Designing a nanobody against a bacterial maltose/galactoside acetyltransferase

The target was a bacterial maltose/galactoside acetyltransferase: MDDQDARARAGLLFDAAWPPYRTLKARAHDLCRRYNALDELDPARAEILPQLFAGLGPEAYVRGPLYVNCGFHTTIGARFFANFNLTLLDDVPVTIGDDVQLGPGVTIAAGTHPLLASERRHLTYPDGHTGGAEYGDPVVIEDRVWLGANVTVMPGVTIGHDAVVGAGSLVTHDVPAGWLVFGTPARPIREITEADSVHSPTSAVYGRLNSQRRPAGADGH

The starting binder was a nanobody (VHH): QVQLVESGGGLVQAGDSLRLSCAASGLTFSKYRMGWFRQAPGREREFVASISRNGLTYYGTDSVKGRFAISRDNAKNTMYLQMNSLKPEDTAVYYCAALLRRYLERPEEYWGQGTQVTVSS

Predicted complex (target, then binder):
């Protein structure tokens, strides 16, 4: 069989039953099973995540249970937070930035299948083998995104930095940076601005000054 | 009508460089993943490189990695392939492709007519 990972990275149809994938995916599934069986405060738990992902920045916290199909297609930045029941189907690359926060029950799916049923089982590939098909496009979740509970992110979506996706949303198209979006399918609702601040001159709560934000226009042209 | 037009091919010597261009029209270029493929006589069409809407790059074989660089200019609706240290084995027709993959929508796939690259020893 030809290199199906090269086909997946090219955006072509690929056979997810490619024999090298069997071992790699089984390893990812075994790592998830071990992660999910460990007590939350067990220090061995933190040692599993770097083995699972292709890249993982420091200070990640994943509450679990965690379900990852490949792991070797996913890179994650610093200070990643995921609540209960993250499902990550990274048959095609997934890139997650810094300071991303996931509510419980989030599903990220970078792969999909042909709509024609015959193409899900009985394609002949250029090397002559017959198999099913998968395809997809990378999912990108930029820095400081918050995904609410039970958000589903579909193939090829980019969620721009500082965006917020409301709970229960189905994200089938790109989300503009700095916007609040929600719905099934998710729709842009409004821009997030300083009017959304929880700061008050009389509040005892120390709010966060957004001094780490890049100047206006750095990402938003 | 979607059109992808490759240019910049030609006859060069081993060790030379070439820059291929793919000019796109009839589509919203910034929405598409773009790619370069090549086909030598008697061989299957082979993946060379692709670039996502966000500029993430992927390369086919290790033999092109480090010698070829894909890029895109969304303002000019153009994708490029910079090919350095060319070898006779790089001789092929080079095709550009535009791909759009949306959940539960008909997938879109467009191809150019190709440009010949010939590398002589």
């Amino acid at each position: 069989m030809d290199d199906q990972d090269a086909r997946a990275r090219a955006g072509l149809l690929f056979d997810a039953a490619w024999p090298p994938y069997r071992t790699l995916k089984a390893r990812a599934h075994d790592l998830c099973r071990r992660y999910n069986a460990l007590d939350e405060l067990d220090p061995a738990r933190a040692e599993i995540l770097p083995q699972l992902f292709a890249g993982l920045g420091p200070e990640a916290y994943v509450r679990g249970p965690l379900y990852v199909n490949c792991g070797f297609h996913t890179t994650i930045g610093a200070r990643f937070f995921a609540n209960f029941n993250l499902t990550l189907l990274d048959d095609v690359p997934v890139t997650i930035g810094d300071d991303v926060q996931l509510g419980p029950g989030v599903t990220i799916a970078a792969g999909t299948h042909p709509l024609l049923a015959s193409e899900r089982r009985h394609l002949t590939y250029p090397d002559g083998h017959t198999g099913g098909a998968e395809y997809g496009d990378p999912v990108v979740i930029e820095d400081r995104v918050w995904l609410g509970a039970n958000v589903t992110v579909m193939p090829g979506v980019t969620i721009g930095h500082d965006a917020v996706v409301g709970a229960g949303s189905l994200v089938t198209h790109d989300v503009p940076a700095g916007w609040l979006v929600f719905g099934t399918p998710a729709r842009p609702i409004r821009e997030i601005t300083e009017a959304d601040s929880v700061h008050s001159p009389t509040s005892a709560v120390y709010g966060r000054l957004n001094s780490q934000r890049r100047p206006a226009g750095a990402d938003g042209h | 009508q979607v059109q992808l037009v490759e240019s910049g091919g030609g006859l060069v010597q081993a060790g030379d460089s070439l820059r291929l261009s793919c000019a796109a029209s009839g589509l919203t270029f910034s929405k598409y993943r773009m790619g370069w493929f090549r086909q030598a006589p008697g061989r299957e069409r082979e993946f060379v490189a692709s670039i996502s809407r966000n500029g993430l790059t992927y390369y086919g074989t290790d033999s092109v990695k480090g010698r070829f660089a894909i890029s895109r200019d969304n303002a000019k609706n153009t994708m490029y392939l910079q090919m350095n240290s060319l070898k006779p084995e790089d001789t092929a027709v080079y095709y550009c492709a535009a791909l759009l993959r949306r959940y539960l929508e008909r997938p879109e796939e467009y191809w150019g007519q190709g440009t010949q690259v010939t590398v002589s020893s």

The site consisted mostly of target loops, including G11 and L12, Y135 to P138, M154 to T158, and T172 to D174, together with a helix carrying A6, R9 and A10 and a strand carrying V140. Numbering runs sequentially along each chain, without an antibody scheme. All structures and changes in binding described here were predicted by computation, and none was measured.

In the starting binder, framework residues F37 and F47 lay against target A10, and R33 of CDR1 paired with target D137. From CDR2, R53 and N54 hydrogen-bonded to target T158, while L56 and Y58 covered a nonpolar patch. From CDR3, L99 and R101 met target G11, and Y103 rested on target M154 and P155. Each mutant was made from the best design so far, called the reference, and compared with it.

With S50->G + R53->P + P107->K, the modelled interface held about level, so the reference stayed. Binder R53 had formed a salt bridge with target D174 and hydrogen bonds to T158 and the G156 backbone, all of which proline gave up. Binder positions 50 and 107 lost only marginal contacts. Meanwhile binder R33 and R101 gained hydrogen bonds to the target G136 backbone, and R101 a salt bridge with D137, which may have offset the losses.

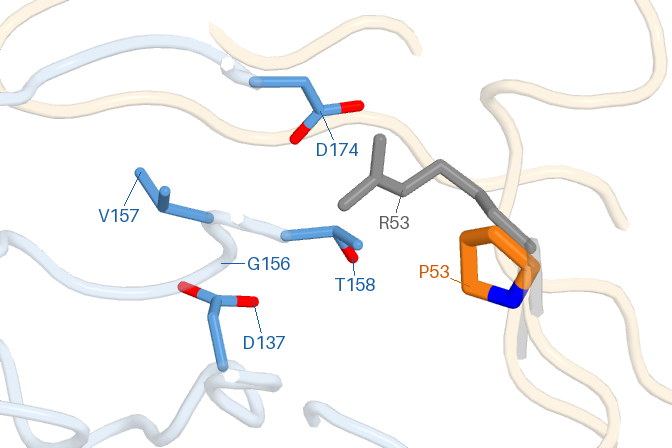
Binder R53->P near target G156, T158 and D174, with the old side chain in gray, the new one in orange and target residues in blue. In every panel, a dashed line is a polar contact in that particular model; the discussion ignores those that don't recur across predictions.

The modelled interface deteriorated sharply with S50->Y + L56->R + Y103->F. In the reference, binder S50 had grazed target R9, L56 had lain on V140, and Y103 on M154 and P155. The mutant could not be placed reliably on the target. Added bulk at 50, a charge beside a valine and the missing hydroxyl at 103 were all possible causes.

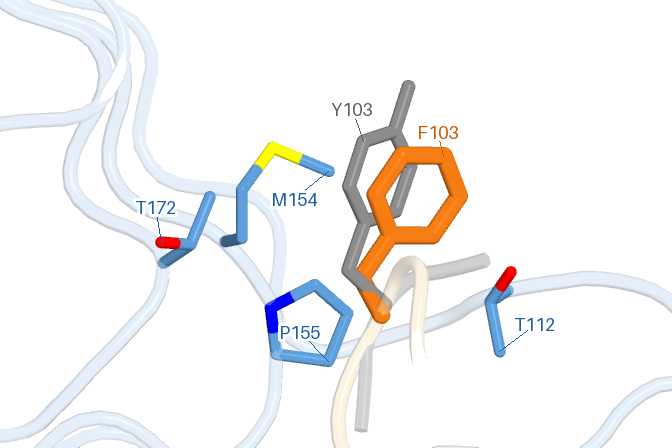
Binder Y103->F with target T112, M154, P155 and T172.

R33->N + R53->G made the modelled interface deteriorate greatly and left the binding mode uncertain. These binder arginines had paired with target D137 and D174, respectively. Asparagine is shorter and neutral, and glycine has no side chain, so the binder probably lost its charge complementarity with both aspartates at once.

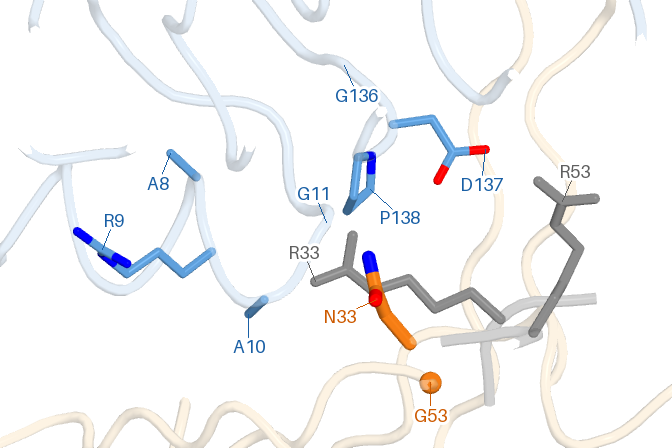
The R33->N + R53->G mutant near target R9, A10, D137 and P138.

For L56->D + L104->F, the modelled interface deteriorated. Binder L56 had packed against target V140, which the aspartate scarcely reached, and a carboxylate is generally a poor partner for a nonpolar side chain. In CDR3, F104 lost the leucine's faint contact with target L115. Either mutation could have been responsible.

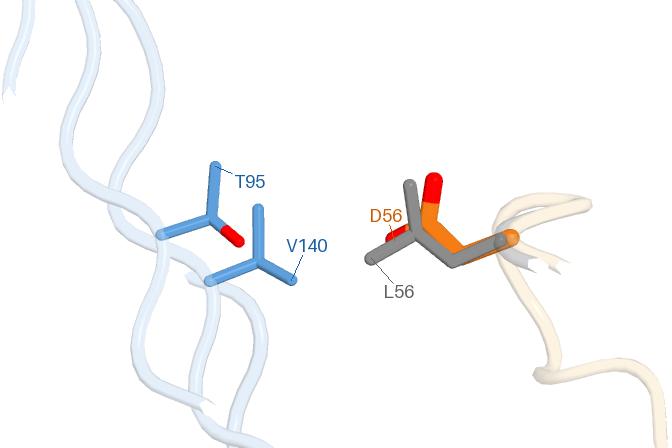
Binder L56->D beside target T95 and V140.

R33->A alone caused the modelled interface to deteriorate. The binder arginine had combined its salt bridge to target D137 with a hydrogen bond to the R9 backbone and packing on P138. Alanine made no lasting contact, and binder F37 also came off target A10, although F47 picked up A6. In this reference, a methyl group was apparently too little to replace the arginine.

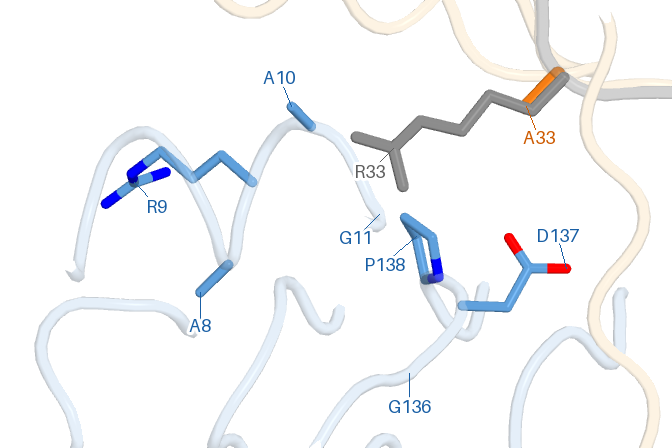
Binder R33->A among target R9, A10, D137 and P138.

The modelled interface also deteriorated with R33->A + R101->H + P107->M. The binder shifted, and A33 again held nothing. Binder H101 stayed on target Y135, G136 and D137, exchanging the arginine's hydrogen bond to the G11 backbone for bonds to the G136 and D137 backbone. Binder M107 settled on target Y135, which proline had only brushed. These new contacts did not appear to make up for what was lost.

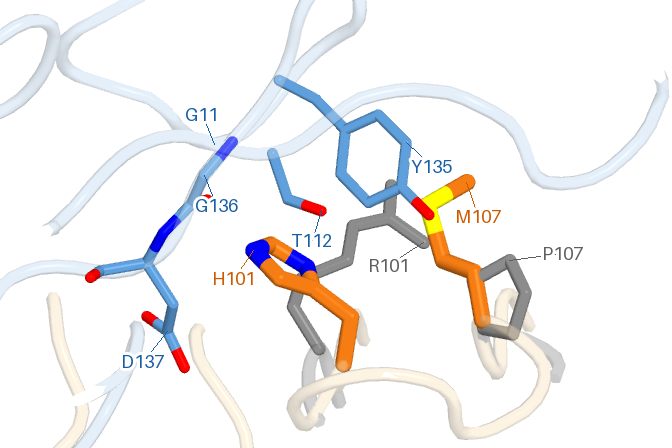
Binder R101->H + P107->M with target G11, Y135, G136 and D137.

A large deterioration of the modelled interface followed R33->S + Y59->Q + Y103->F, and no dependable placement emerged. Serine was presumably too short to replace binder R33 at target D137, while binder Y59 had only skimmed target R9. Y103->F had now appeared in two badly affected mutants, but never alone, so the value of its hydroxyl remained unsettled.

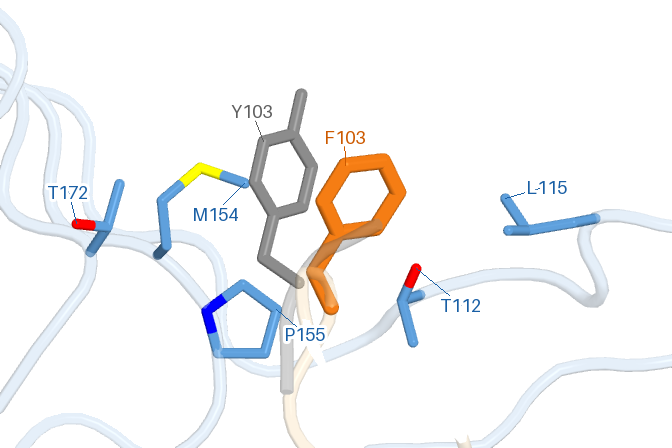
Binder Y103->F near target L115, M154, P155 and T172.

With R53->L, the modelled interface deteriorated. Leucine has neither a charge nor a side-chain donor, and the binder lost the arginine's links to target G156, T158 and D174. This suggested that the polar patch suited a cation. Proline had been tolerated here earlier, but alongside other mutations and new bonds elsewhere, which the leucine mutant lacked.

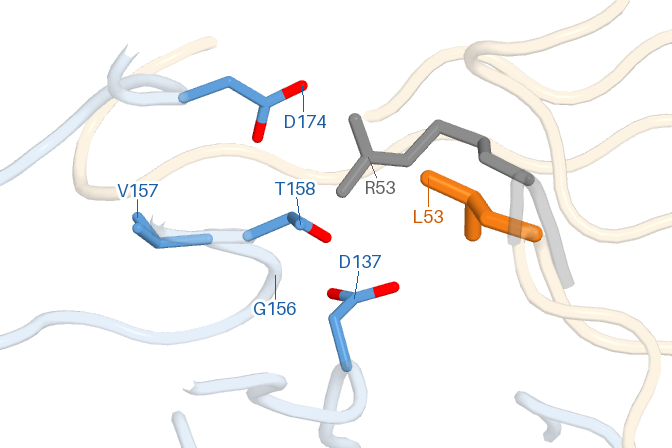
Binder R53->L facing target G156, T158 and D174.

Under R33->Y + L104->M + E105->T, the modelled interface deteriorated severely. Tyrosine could not supply the charge that binder R33 had offered target D137, and its rigid ring may have fitted poorly between R9 and P138. Binder L104 and E105 had been peripheral, just reaching target L115. Without a trustworthy structure for the mutant, the cause stayed uncertain.

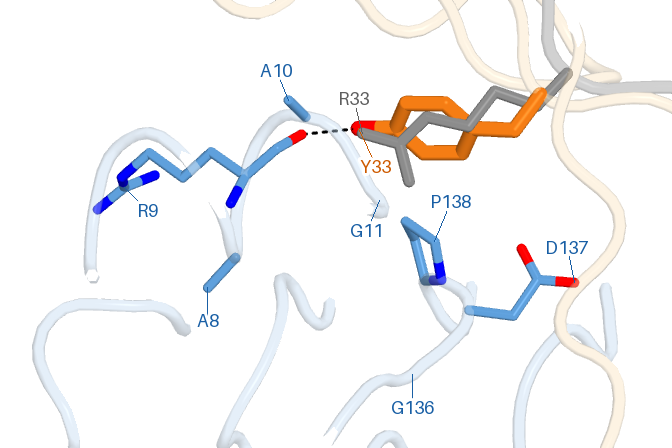
Binder R33->Y with target R9, A10, D137 and P138.

With R33->M + R53->K + L99->N, the modelled interface improved, and this mutant became the reference. Binder M33 gave up the salt bridge but laid its flexible, nonpolar chain on target A10 and P138. Binder K53 kept the salt bridge to target D174 and the bond to the G156 backbone, though not the bond to T158. Binder N99 replaced leucine's packing on target G11 with a hydrogen bond to the A10 backbone. No single mutation could be credited, but position 33 evidently did not have to be charged.

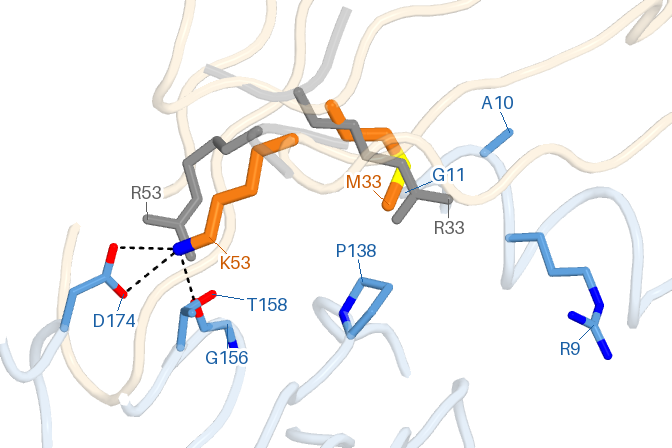
Binder R33->M + R53->K with target A10, P138, G156 and D174.

Against this reference, N54->Y + Y58->R made the modelled interface deteriorate greatly, and the binder found no reliable position. Binder N54 had hydrogen-bonded to target T158 while touching V140, a spot where tyrosine may have been too large. Binder Y58 had lain against target R9 and P93, so an arginine there might have brought like charges together.

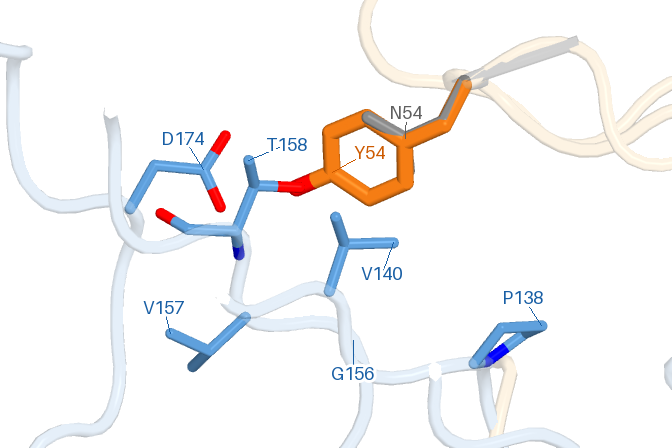
Binder N54->Y, laid onto the earlier design's pose, near target V140, T158 and D174.

The modelled interface improved with N99->R + R101->F, and both mutations were carried forward. The binder shifted, and its R99 traded asparagine's bond to target A10 for bonds to the G11 and G136 backbone and a salt bridge with D137. Binder F101 lost the arginine's bond to G11 but spread over target T112, D137 and P155 as well as Y135 and G136. The pair seemed to divide the work, with 99 supplying polar bonds and 101 a broad packing surface. Binder M33 withdrew from target A10 and P138, which Y58 now touched.

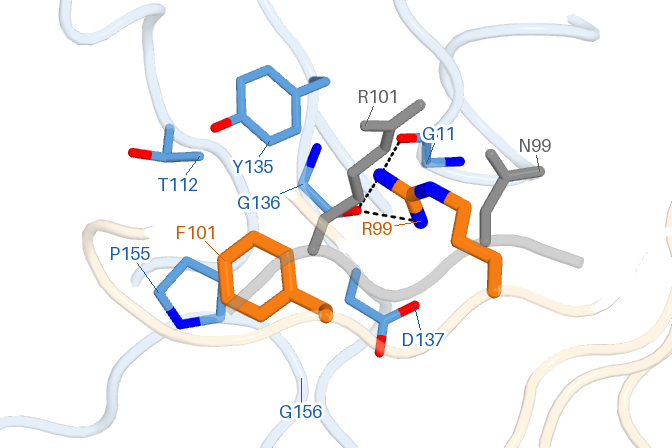
Binder N99->R + R101->F among target G11, T112, Y135, G136, D137 and P155.

M33->G left the modelled interface essentially unchanged, and the reference kept its methionine. Binder M33 by now only grazed target A10 and L12, so glycine, which made no steady contact, had little to lose. Shortening this side chain had been costly in the starting design. The likely difference was that binder R99 had taken over the pairing with target D137.

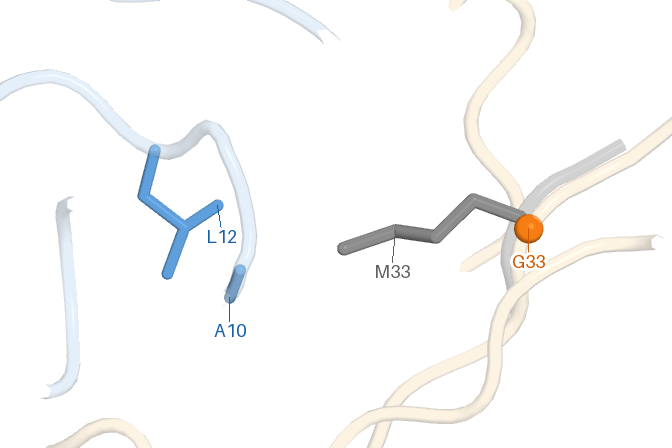
Binder M33->G beside target A10 and L12.

Y103->H + L104->F brought a steep deterioration of the modelled interface. Binder H103 kept the tyrosine's packing on target M154 and T172, added P155, and hydrogen-bonded to the P155 and T172 backbone, while position 104 remained marginal at target L115. These local contacts did not explain the result. Farther away, binder R99 lost its salt bridge with target D137 and Y58 left P138, which may have mattered more.

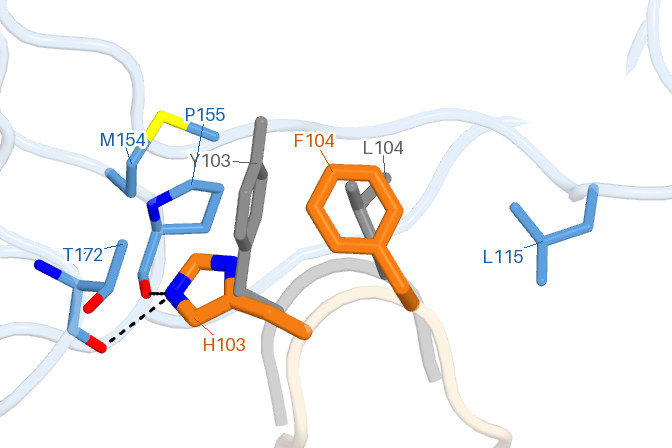
Binder Y103->H + L104->F with target L115, M154, P155 and T172.

The modelled interface deteriorated heavily with N54->Y + F101->A, for which no credible arrangement was found. Alanine removed the binder ring that had covered target T112, Y135 to D137, and P155, and tyrosine again put the bond from binder position 54 to target T158 at risk. Both mutants containing N54->Y fared very poorly, though each carried another plausible cause.

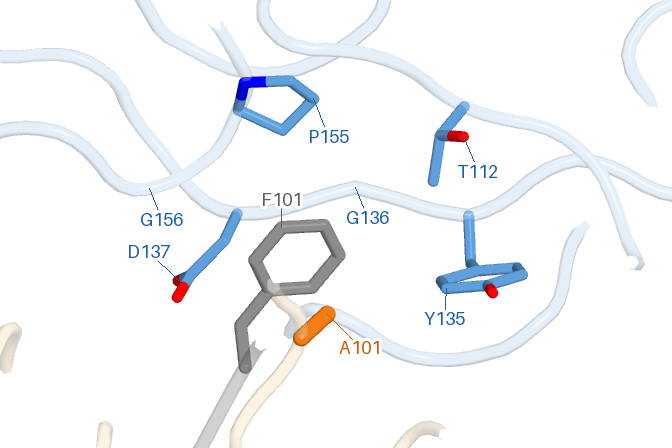
Binder F101->A near target T112, Y135, G136, D137 and P155.

With Y58->I alone, the modelled interface improved, and the mutant became the reference. Binder Y58 had touched target R9, A10, P93 and P138, whereas isoleucine sat wholly on the helix, against A6, R9 and A10. Binder F47 gained target A6, and L56 gained P93. The smaller, branched side chain probably fitted the helix better and let its neighbors close in.

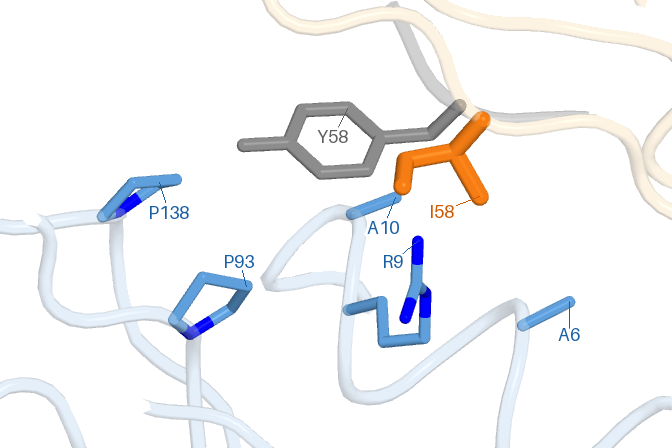
Binder Y58->I with target A6, R9, A10, P93 and P138.

That mutant was the best design overall. It carried R33->M + R53->K + Y58->I + L99->R + R101->F relative to the start, and its modelled interface was greatly improved and confidently predicted.

Its sequence was: QVQLVESGGGLVQAGDSLRLSCAASGLTFSKYMMGWFRQAPGREREFVASISKNGLTIYGTDSVKGRFAISRDNAKNTMYLQMNSLKPEDTAVYYCAARLFRYLERPEEYWGQGTQVTVSS

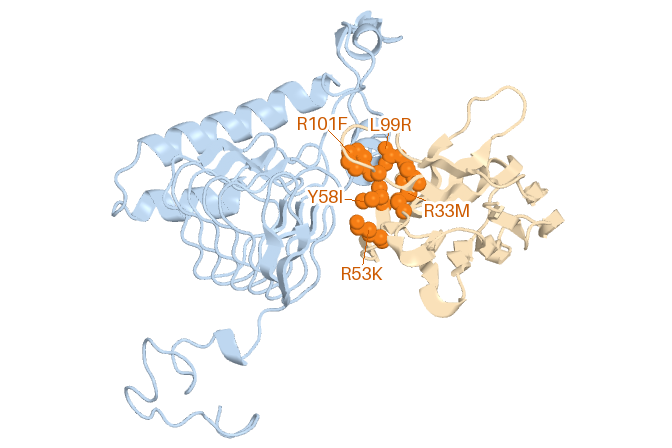
The whole final complex, with the target in pale blue, the binder in pale orange and the side chains that differ from the start as orange spheres.

The predictions favored a binder that covered the target helix and adjoining L12 with nonpolar side chains: aromatic F37 and F47, and isoleucine over tyrosine at 58. At the target loops they favored long cations and hydrogen-bond donors. Binder K53 served target D174 and G156, the small amide of N54 served T158, and R99 bonded to the G11 and G136 backbone, although its salt bridge with D137 was not evident in the final model. Aromatic rings at binder 101 and 103 covered the target around Y135, P155 and M154, and nonpolar L56 lay on P93. Binder position 33 tolerated even glycine once R99 and F101 were present.

The predictions disfavored leucine at binder 53, and shortening R33 in the starting background. They also argued against a charge at 56, arginine at 58, tyrosine at 54, alanine at 101 and replacement of Y103 or L104, with the caution that each of these was seen only in combination with other mutations.